User: What surface does the binder cover? The target is a Rieske domain-containing protein from a Bacteroidota bacterium.

Target sequence: MKNPIKLALAFIAACSLSTACKKENQGVPYVPVNITMYVTDPQFVNLNAVGGWVYITGGYRGILLYRKSQTEFAAYERACTFDPENTDEYVKMDANNIEAVDSHCGSRFLITDGSVTQGPAGVPLKTYQTHFDGTVLTIYN

Starting minibinder: QQQQEEENLEFDAEAFRRLLERFQARPDFDADIKHHVGVLLRMVDLGVSPHIILRQFRLFQRKVREKYGDEDDVDERRFFTLKQQ

This is the structural model for those sequences.
Amino acid sequence: MKNPIKLALAFIAACSLSTACKKENQGVPYVPVNITMYVTDPQFVNLNAVGGWVYITGGYRGILLYRKSQTEFAAYERACTFDPENTDEYVKMDANNIEAVDSHCGSRFLITDGSVTQGPAGVPLKTYQTHFDGTVLTIYN
Amino acid sequence: QQQQEEENLEFDAEAFRRLLERFQARPDFDADIKHHVGVLLRMVDLGVSPHIILRQFRLFQRKVREKYGDEDDVDERRFFTLKQQ
Repeated sequence: MKNPIKLALAFIAACSLSTACKKENQGVPYVPVNITMYVTDPQFVNLNAVGGWVYITGGYRGILLYRKSQTEFAAYERACTFDPENTDEYVKMDANNIEAVDSHCGSRFLITDGSVTQGPAGVPLKTYQTHFDGTVLTIYN
Repeated sequence: QQQQEEENLEFDAEAFRRLLERFQARPDFDADIKHHVGVLLRMVDLGVSPHIILRQFRLFQRKVREKYGDEDDVDERRFFTLKQQ
């Protein structure tokens, strides 16, 4: 006689492990994002250098935009992934210019990929898609 | 200008990682300094642009100098070299 309960428990456990690694657990409500901008605009002068960054309006609690390389940007939702619907839980760029920090809960995230460097947050920052043609940057989801 | 400098910066990641691991093992460095070492190590492992890593290393050395004096200063040219233009 087969033990279907053991097989079901194994599947549940495997799914739980997979779910723990998914970005779906970021908890940020969906907000449409479709932003087109010229990186040469004087208001975005901080984006001229690799490692430069700005805040822009958009997404759920705002967007932190970071220049990763000559050709790549990263766009992060500013809601902290620890309790993101709480308006007190959002990130700012730290004075070190490489970590986004929620000063309320103390969570820290590496800005180059959004990964957690210090809890209580347990999942990376929510990201938005970017497309850069050398002049125009589009940010979307 | 910035693009030219970024393309011409050679980075000895293996040697730099070994330095960072020695700093991480220092029992006298405080938690803030060790956190910064950990961030540097992660950037090396992820292949982050050497220009970004170099800027962070300069900030790290400033923090160490402010807390512990300049005896731990390391010449960055051991790890970061501009190519001949």

Model: The site consists mostly of strands and loops, with both hydrophobic and polar side chains. All structures and binding outcomes here are computer predictions, not measurements. The starting design has no reliable pose and is the first incumbent, the best design so far, on which mutations are made.

User: What do V39F and Q56W do?

Model: This variant ranks lower. It adds aromatic bulk to binder helices 3 and 4, but neither design docks convincingly, so contacts cannot explain the drop.

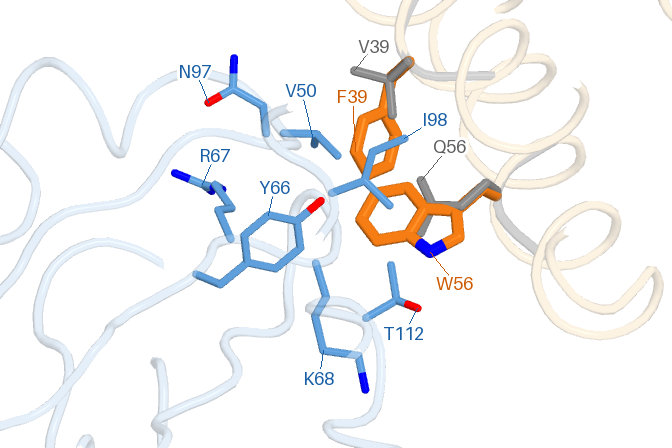
V39F and Q56W near target Tyr66, Ile98 and Thr112, with the old binder laid onto the new pose, old side chains gray, new ones orange and target residues blue. Throughout, dashed lines are the polar contacts of just the one model drawn; some don't hold up in repeat predictions, and the text doesn't count them.

User: And E6D, L46M and F60L?

Model: The ranking is essentially unchanged. These fairly conservative swaps leave the placement uncertain, and the start remains the incumbent.

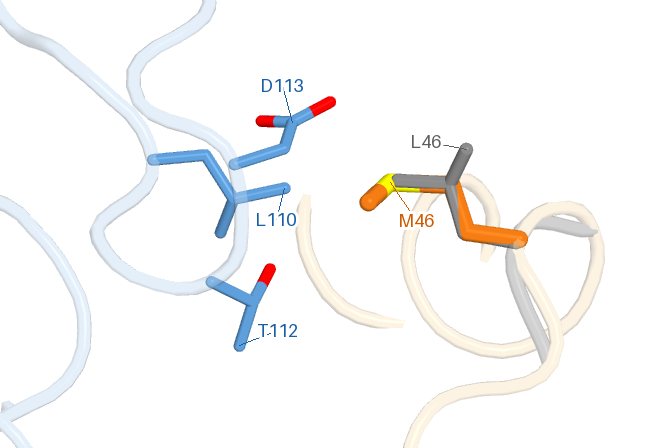
L46M beside target Leu110, Thr112 and Asp113.

User: How about R18E, V39I and R55L?

Model: They are predicted to improve binding and become part of the incumbent. A defined pose appears: Ile39 in helix 3 rests against target Glu99 and Thr117, Leu55 in helix 4 grazes target Val50, and Glu18 has no lasting contact. Added hydrophobic surface may help, though no mutation is isolated.

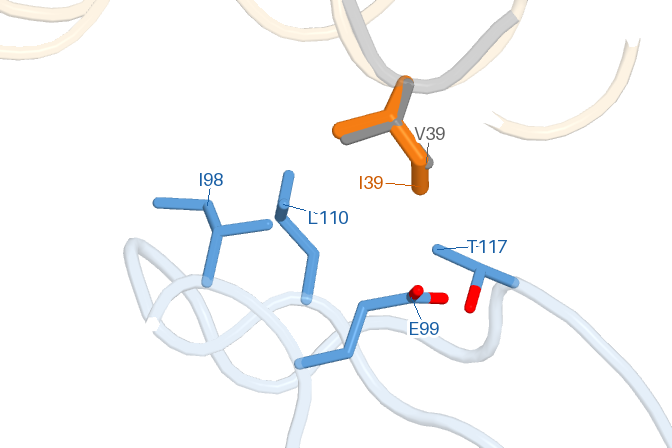
V39I among target Ile98, Glu99, Leu110 and Thr117.

User: What about E6M, H35S and H51F?

Model: Predicted affinity is much lower. The pose becomes unreliable, where before His35 hydrogen-bonded to target Glu99 and His51 lay against target Val50. Serine may be too short to keep that bond.

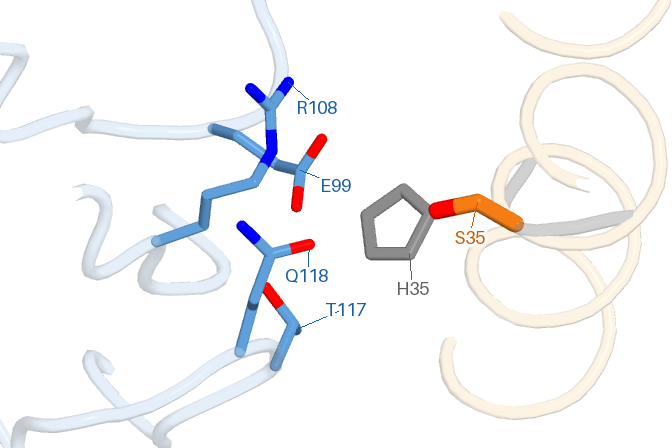
H35S near target Glu99 and Arg108, overlaid on the earlier pose.

User: E6D, L46S and Q56N?

Model: The modelled interaction gets weaker, with no dependable pose. The incumbent's Gln56 hydrogen-bonds to the backbone of target Asn96 and leans on target Ile98. Asparagine keeps the amide but is one carbon shorter, perhaps falling short of both.

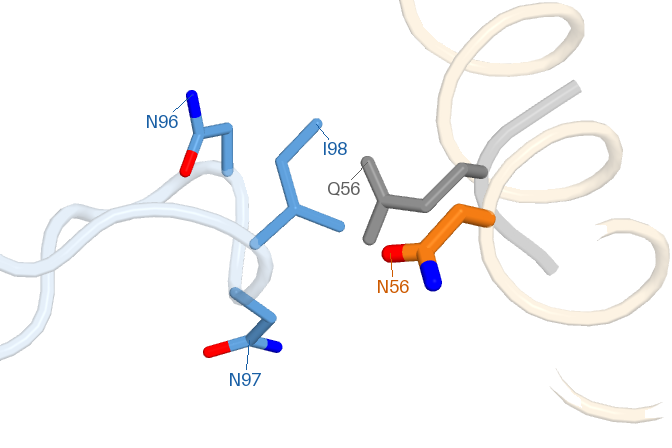
Q56N beside target Asn96, Asn97 and Ile98.

User: What happens with R42H and Q56W?

Model: The variant ranks far lower and loses its defined placement. Arg42, in helix 3, had hydrogen-bonded to target Ser115 and the Val116 backbone. Histidine lacks arginine's reach, and tryptophan replaces the Gln56 amide with a bulky ring, so either could be responsible.

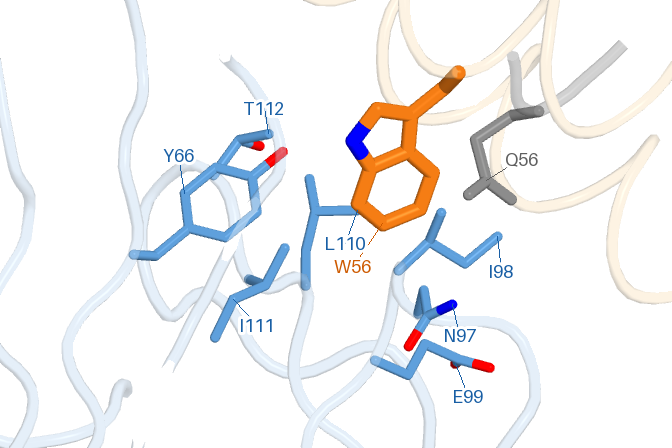
Q56W near target Tyr66, Ile98 and Leu110.

User: And E6T with V48L?

Model: This pair is predicted to impair binding severely, and docking becomes uncertain. Glu6 only brushed the target, whereas Val48, in a binder loop, sat against target Thr112. The longer leucine may crowd that spot.

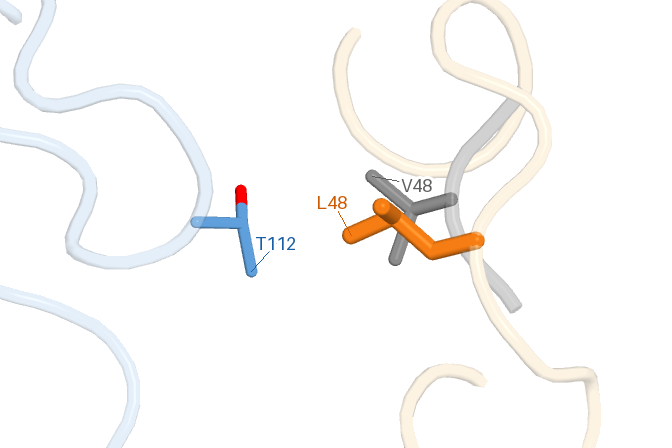
V48L beside target Thr112.

User: What about Q4H, E7R and V48L?

Model: Predicted affinity falls sharply, and no clear pose survives. Gln4 and Glu7 merely skimmed target Gln70. Two large losses now share V48L, which casts suspicion on it without isolating it.

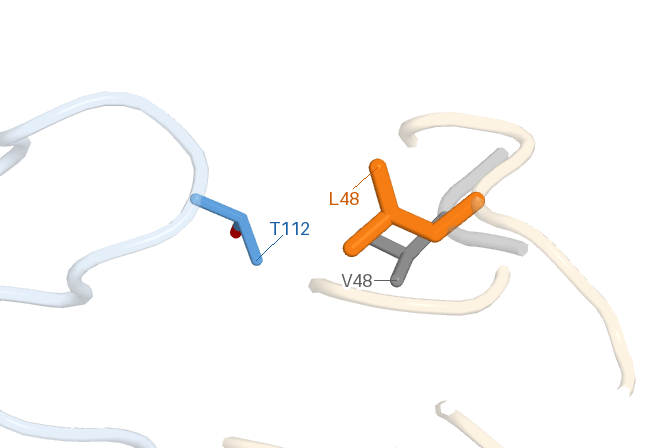
V48L next to target Thr112.

User: How do Q1N and S49M fare?

Model: They rank about level with the incumbent, which stays. Binder position 1 remains free. Ser49 grazed target Lys68, while Met49 lies against target Val50 and Ser69, and binder Glu6 gains a hydrogen bond to target Gln70. These new contacts bring no clear benefit.

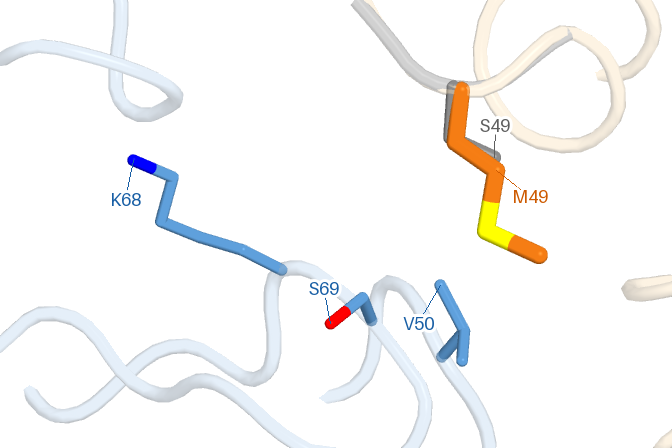
S49M near target Val50, Lys68 and Ser69.

User: E6N, R42T and I52R?

Model: The modelled interaction gets far weaker, without a trustworthy pose. Ile52, in helix 4, had nestled against target Val50, Tyr66 and Lys68. Arginine brings charge to that largely hydrophobic patch, while threonine probably cannot reach the partners of Arg42.

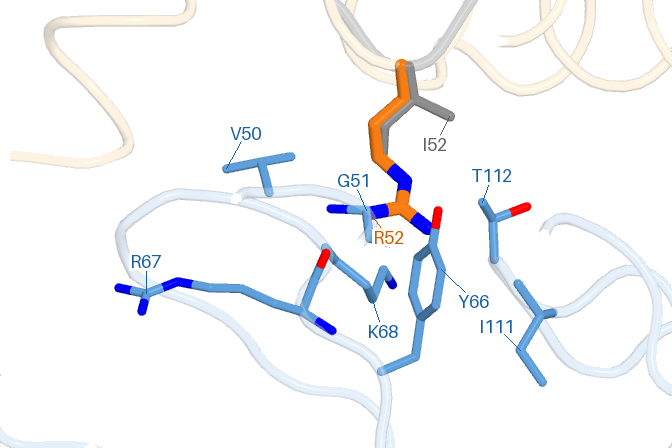
I52R near target Val50, Tyr66 and Lys68, overlaid on the earlier pose.

User: What do I39A, L46Q and L55Q do?

Model: They rank much lower, leaving the placement in doubt. Ile39 had covered target Glu99 and Thr117, and both leucines made light contacts. All three mutations remove hydrophobic surface, a plausible shared cause.

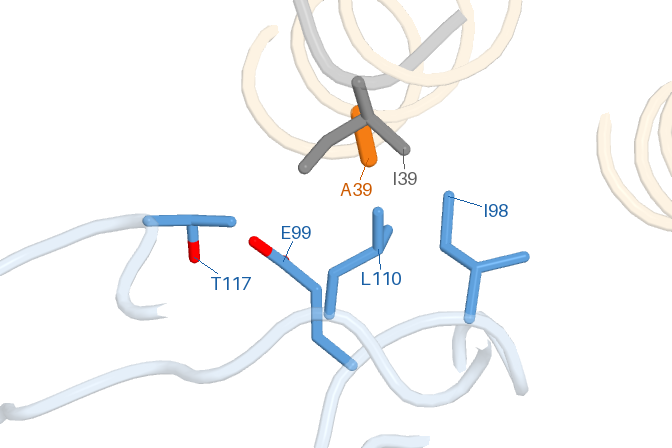
I39A among target Glu99, Leu110 and Thr117.

User: And E6D with I39L?

Model: Predicted affinity is higher, making this the incumbent. Where Glu6 only skimmed the target, the shorter Asp6 in helix 1 hydrogen-bonds to the backbone of target Gln70. Leu39 keeps isoleucine's partners, target Glu99 and Thr117. Either could contribute, although E6D brought no gain in earlier combinations.

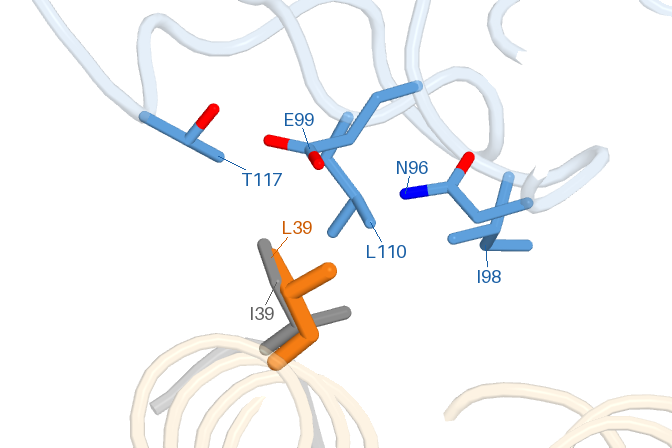
I39L near target Ile98, Glu99 and Thr117.

User: How about E5N, R42Y and I52Y?

Model: The variant is predicted to impair binding greatly and has no settled pose. Ile52 had fitted among target Val50, Tyr66, Lys68 and Thr112, where a tyrosine ring may be too large. Tyr42 is also unlikely to reproduce arginine's hydrogen bonds.

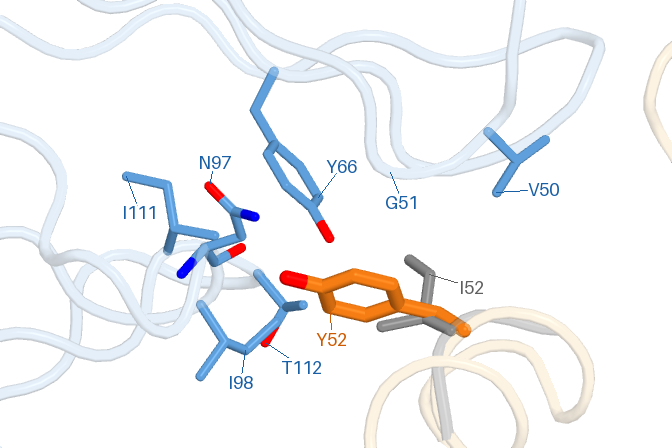
I52Y near target Val50, Tyr66 and Thr112, overlaid on the earlier pose.

User: Q2S, I52R and L55M?

Model: This one ranks far below the incumbent, with uncertain docking. Arg42 is intact this time, which adds to the suspicion that position 52 needs a compact hydrophobe. Still, Gln2, which lay against target Gln70, changes too, as does Leu55.

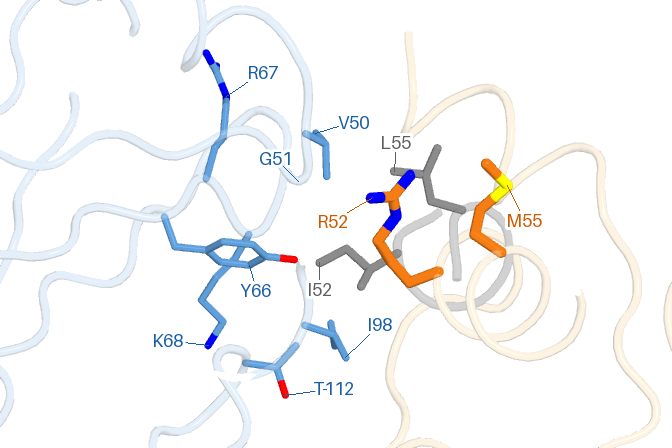
I52R and L55M near target Val50, Tyr66 and Lys68.

User: What about L39V, L46T and E76D?

Model: Predicted affinity holds roughly steady, so the incumbent stays. Val39 keeps target Glu99 but loses Thr117, Thr46 grazes the target as leucine did, and position 76 makes no lasting contact. Binder His35 gains a hydrogen bond to target Arg108, perhaps offsetting the contacts that Ile52 loses with target Lys68 and Thr112.

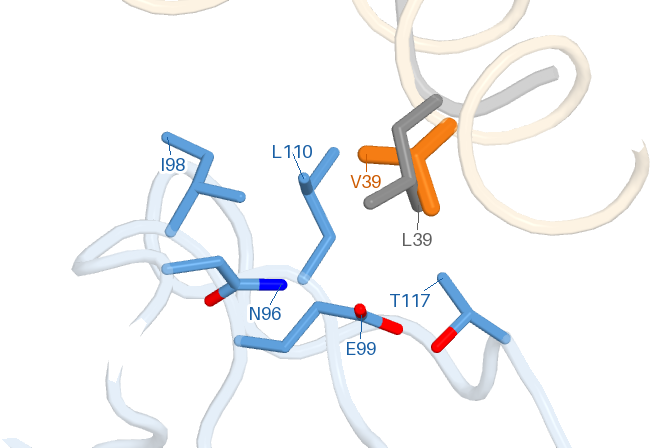
L39V near target Glu99, Leu110 and Thr117.

User: And K34R with L55R?

Model: The modelled interaction gets much weaker. Binder position 34 stays off the target. Arg55 replaces leucine's light touch on target Val50 with a hydrogen bond to its backbone, but the pose shifts and binder Ile52 loses target Lys68 and Thr112. The new bond seemingly does not repay the disturbed packing.

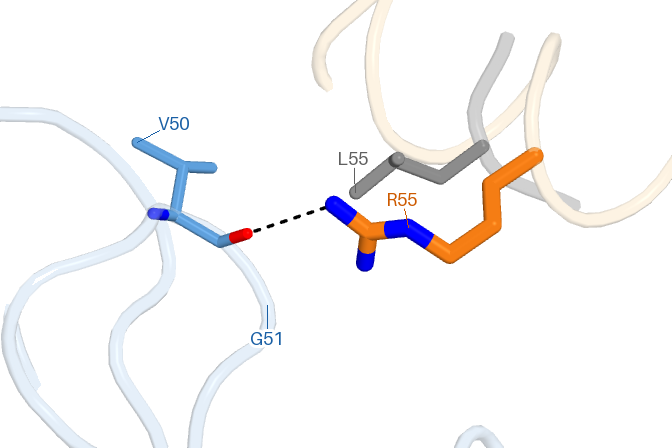
L55R beside target Val50 and Gly51.

User: What do M43L, L46M and L59Y do?

Model: Predicted affinity is far higher, and this becomes the incumbent. In helix 3, Leu43 keeps target Ile98 and Leu110 and adds Thr112. Flexible Met46 settles against target Leu110, Thr112 and Asp113, where leucine hardly made contact. In helix 4, Tyr59 spreads over target Ala95 and Asn96, whereas leucine only grazed Asn96. Binder Ile52 loses target Thr112, but broader packing probably explains the joint gain.

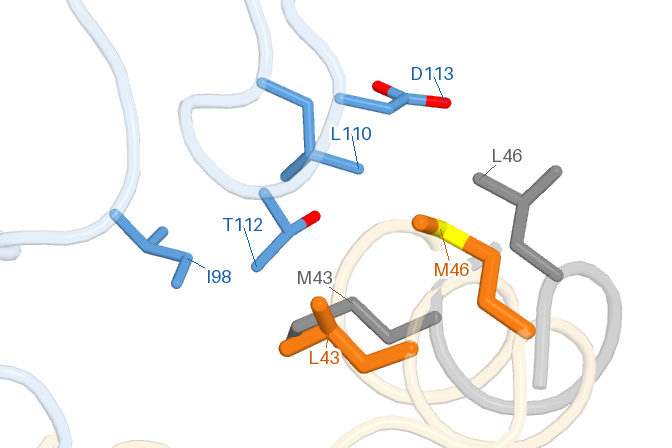
M43L and L46M near target Ile98, Leu110, Thr112 and Asp113.

User: Q2F, L39R and R42Q?

Model: They rank far lower, and the pose is no longer reliable. Arg39 might seem suited to target Glu99, but it replaces leucine's nonpolar contact there and on Thr117. The shorter Gln42 may also miss the packing on target Leu110 and hydrogen bond to Ser115 that arginine supplied.

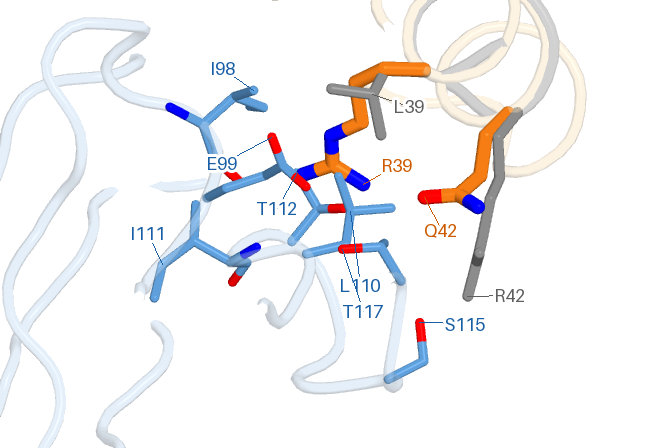
L39R and R42Q near target Glu99, Leu110 and Ser115, overlaid on the earlier pose.

User: How about H36M, L39V and R62E?

Model: The modelled interaction is about as strong as before, so the incumbent stays. Met36 gives up histidine's contact with target Asn96, Val39 only brushes target Ile98, Glu99 and Leu110, and position 62 remains clear of the target. Binder His35 picks up target Thr117, possibly compensating.

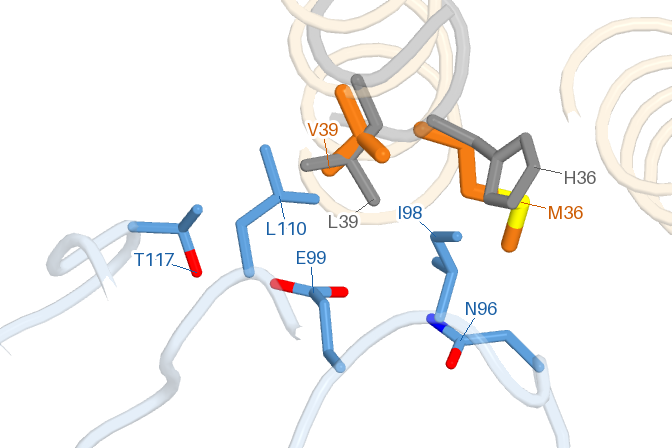
L39V and H36M near target Asn96, Ile98 and Glu99.

User: Which design is best overall?

Model: The one carrying E6D, R18E, V39L, M43L, L46M, R55L and L59Y. It ranks far above the start and has a confidently predicted interface.

Its sequence is: QQQQEDENLEFDAEAFRELLERFQARPDFDADIKHHVGLLLRLVDMGVSPHIILLQFRYFQRKVREKYGDEDDVDERRFFTLKQQ

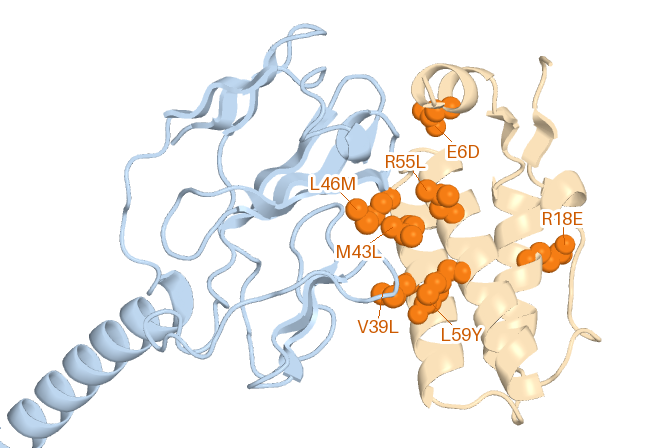
The final complex, with the target pale blue, the binder pale orange and side chains that differ from the start as orange spheres.

User: So what does this target want from a binder?

Model: The predictions favor hydrophobic packing from helices 3 and 4. Binder Leu43 and Met46 cover the patch around target Leu110 and Thr112, with Val48 alongside. Ile52 fits against target Val50, Tyr66 and Lys68, and Tyr59 covers target Ala95 and Asn96. Position 39 suits a branched hydrophobe: leucine or isoleucine, with valine tolerated.

They also favor keeping polar side chains with enough reach: His35 to target Glu99, Arg42 to target Ser115, and Gln56 to the target's Asn96 backbone.

They disfavor replacing Arg42 or Gln56, placing arginine at binder positions 39, 52 or 55, and enlarging Val48 or Ile52. Since every variant combines mutations, these preferences for individual positions remain inferences.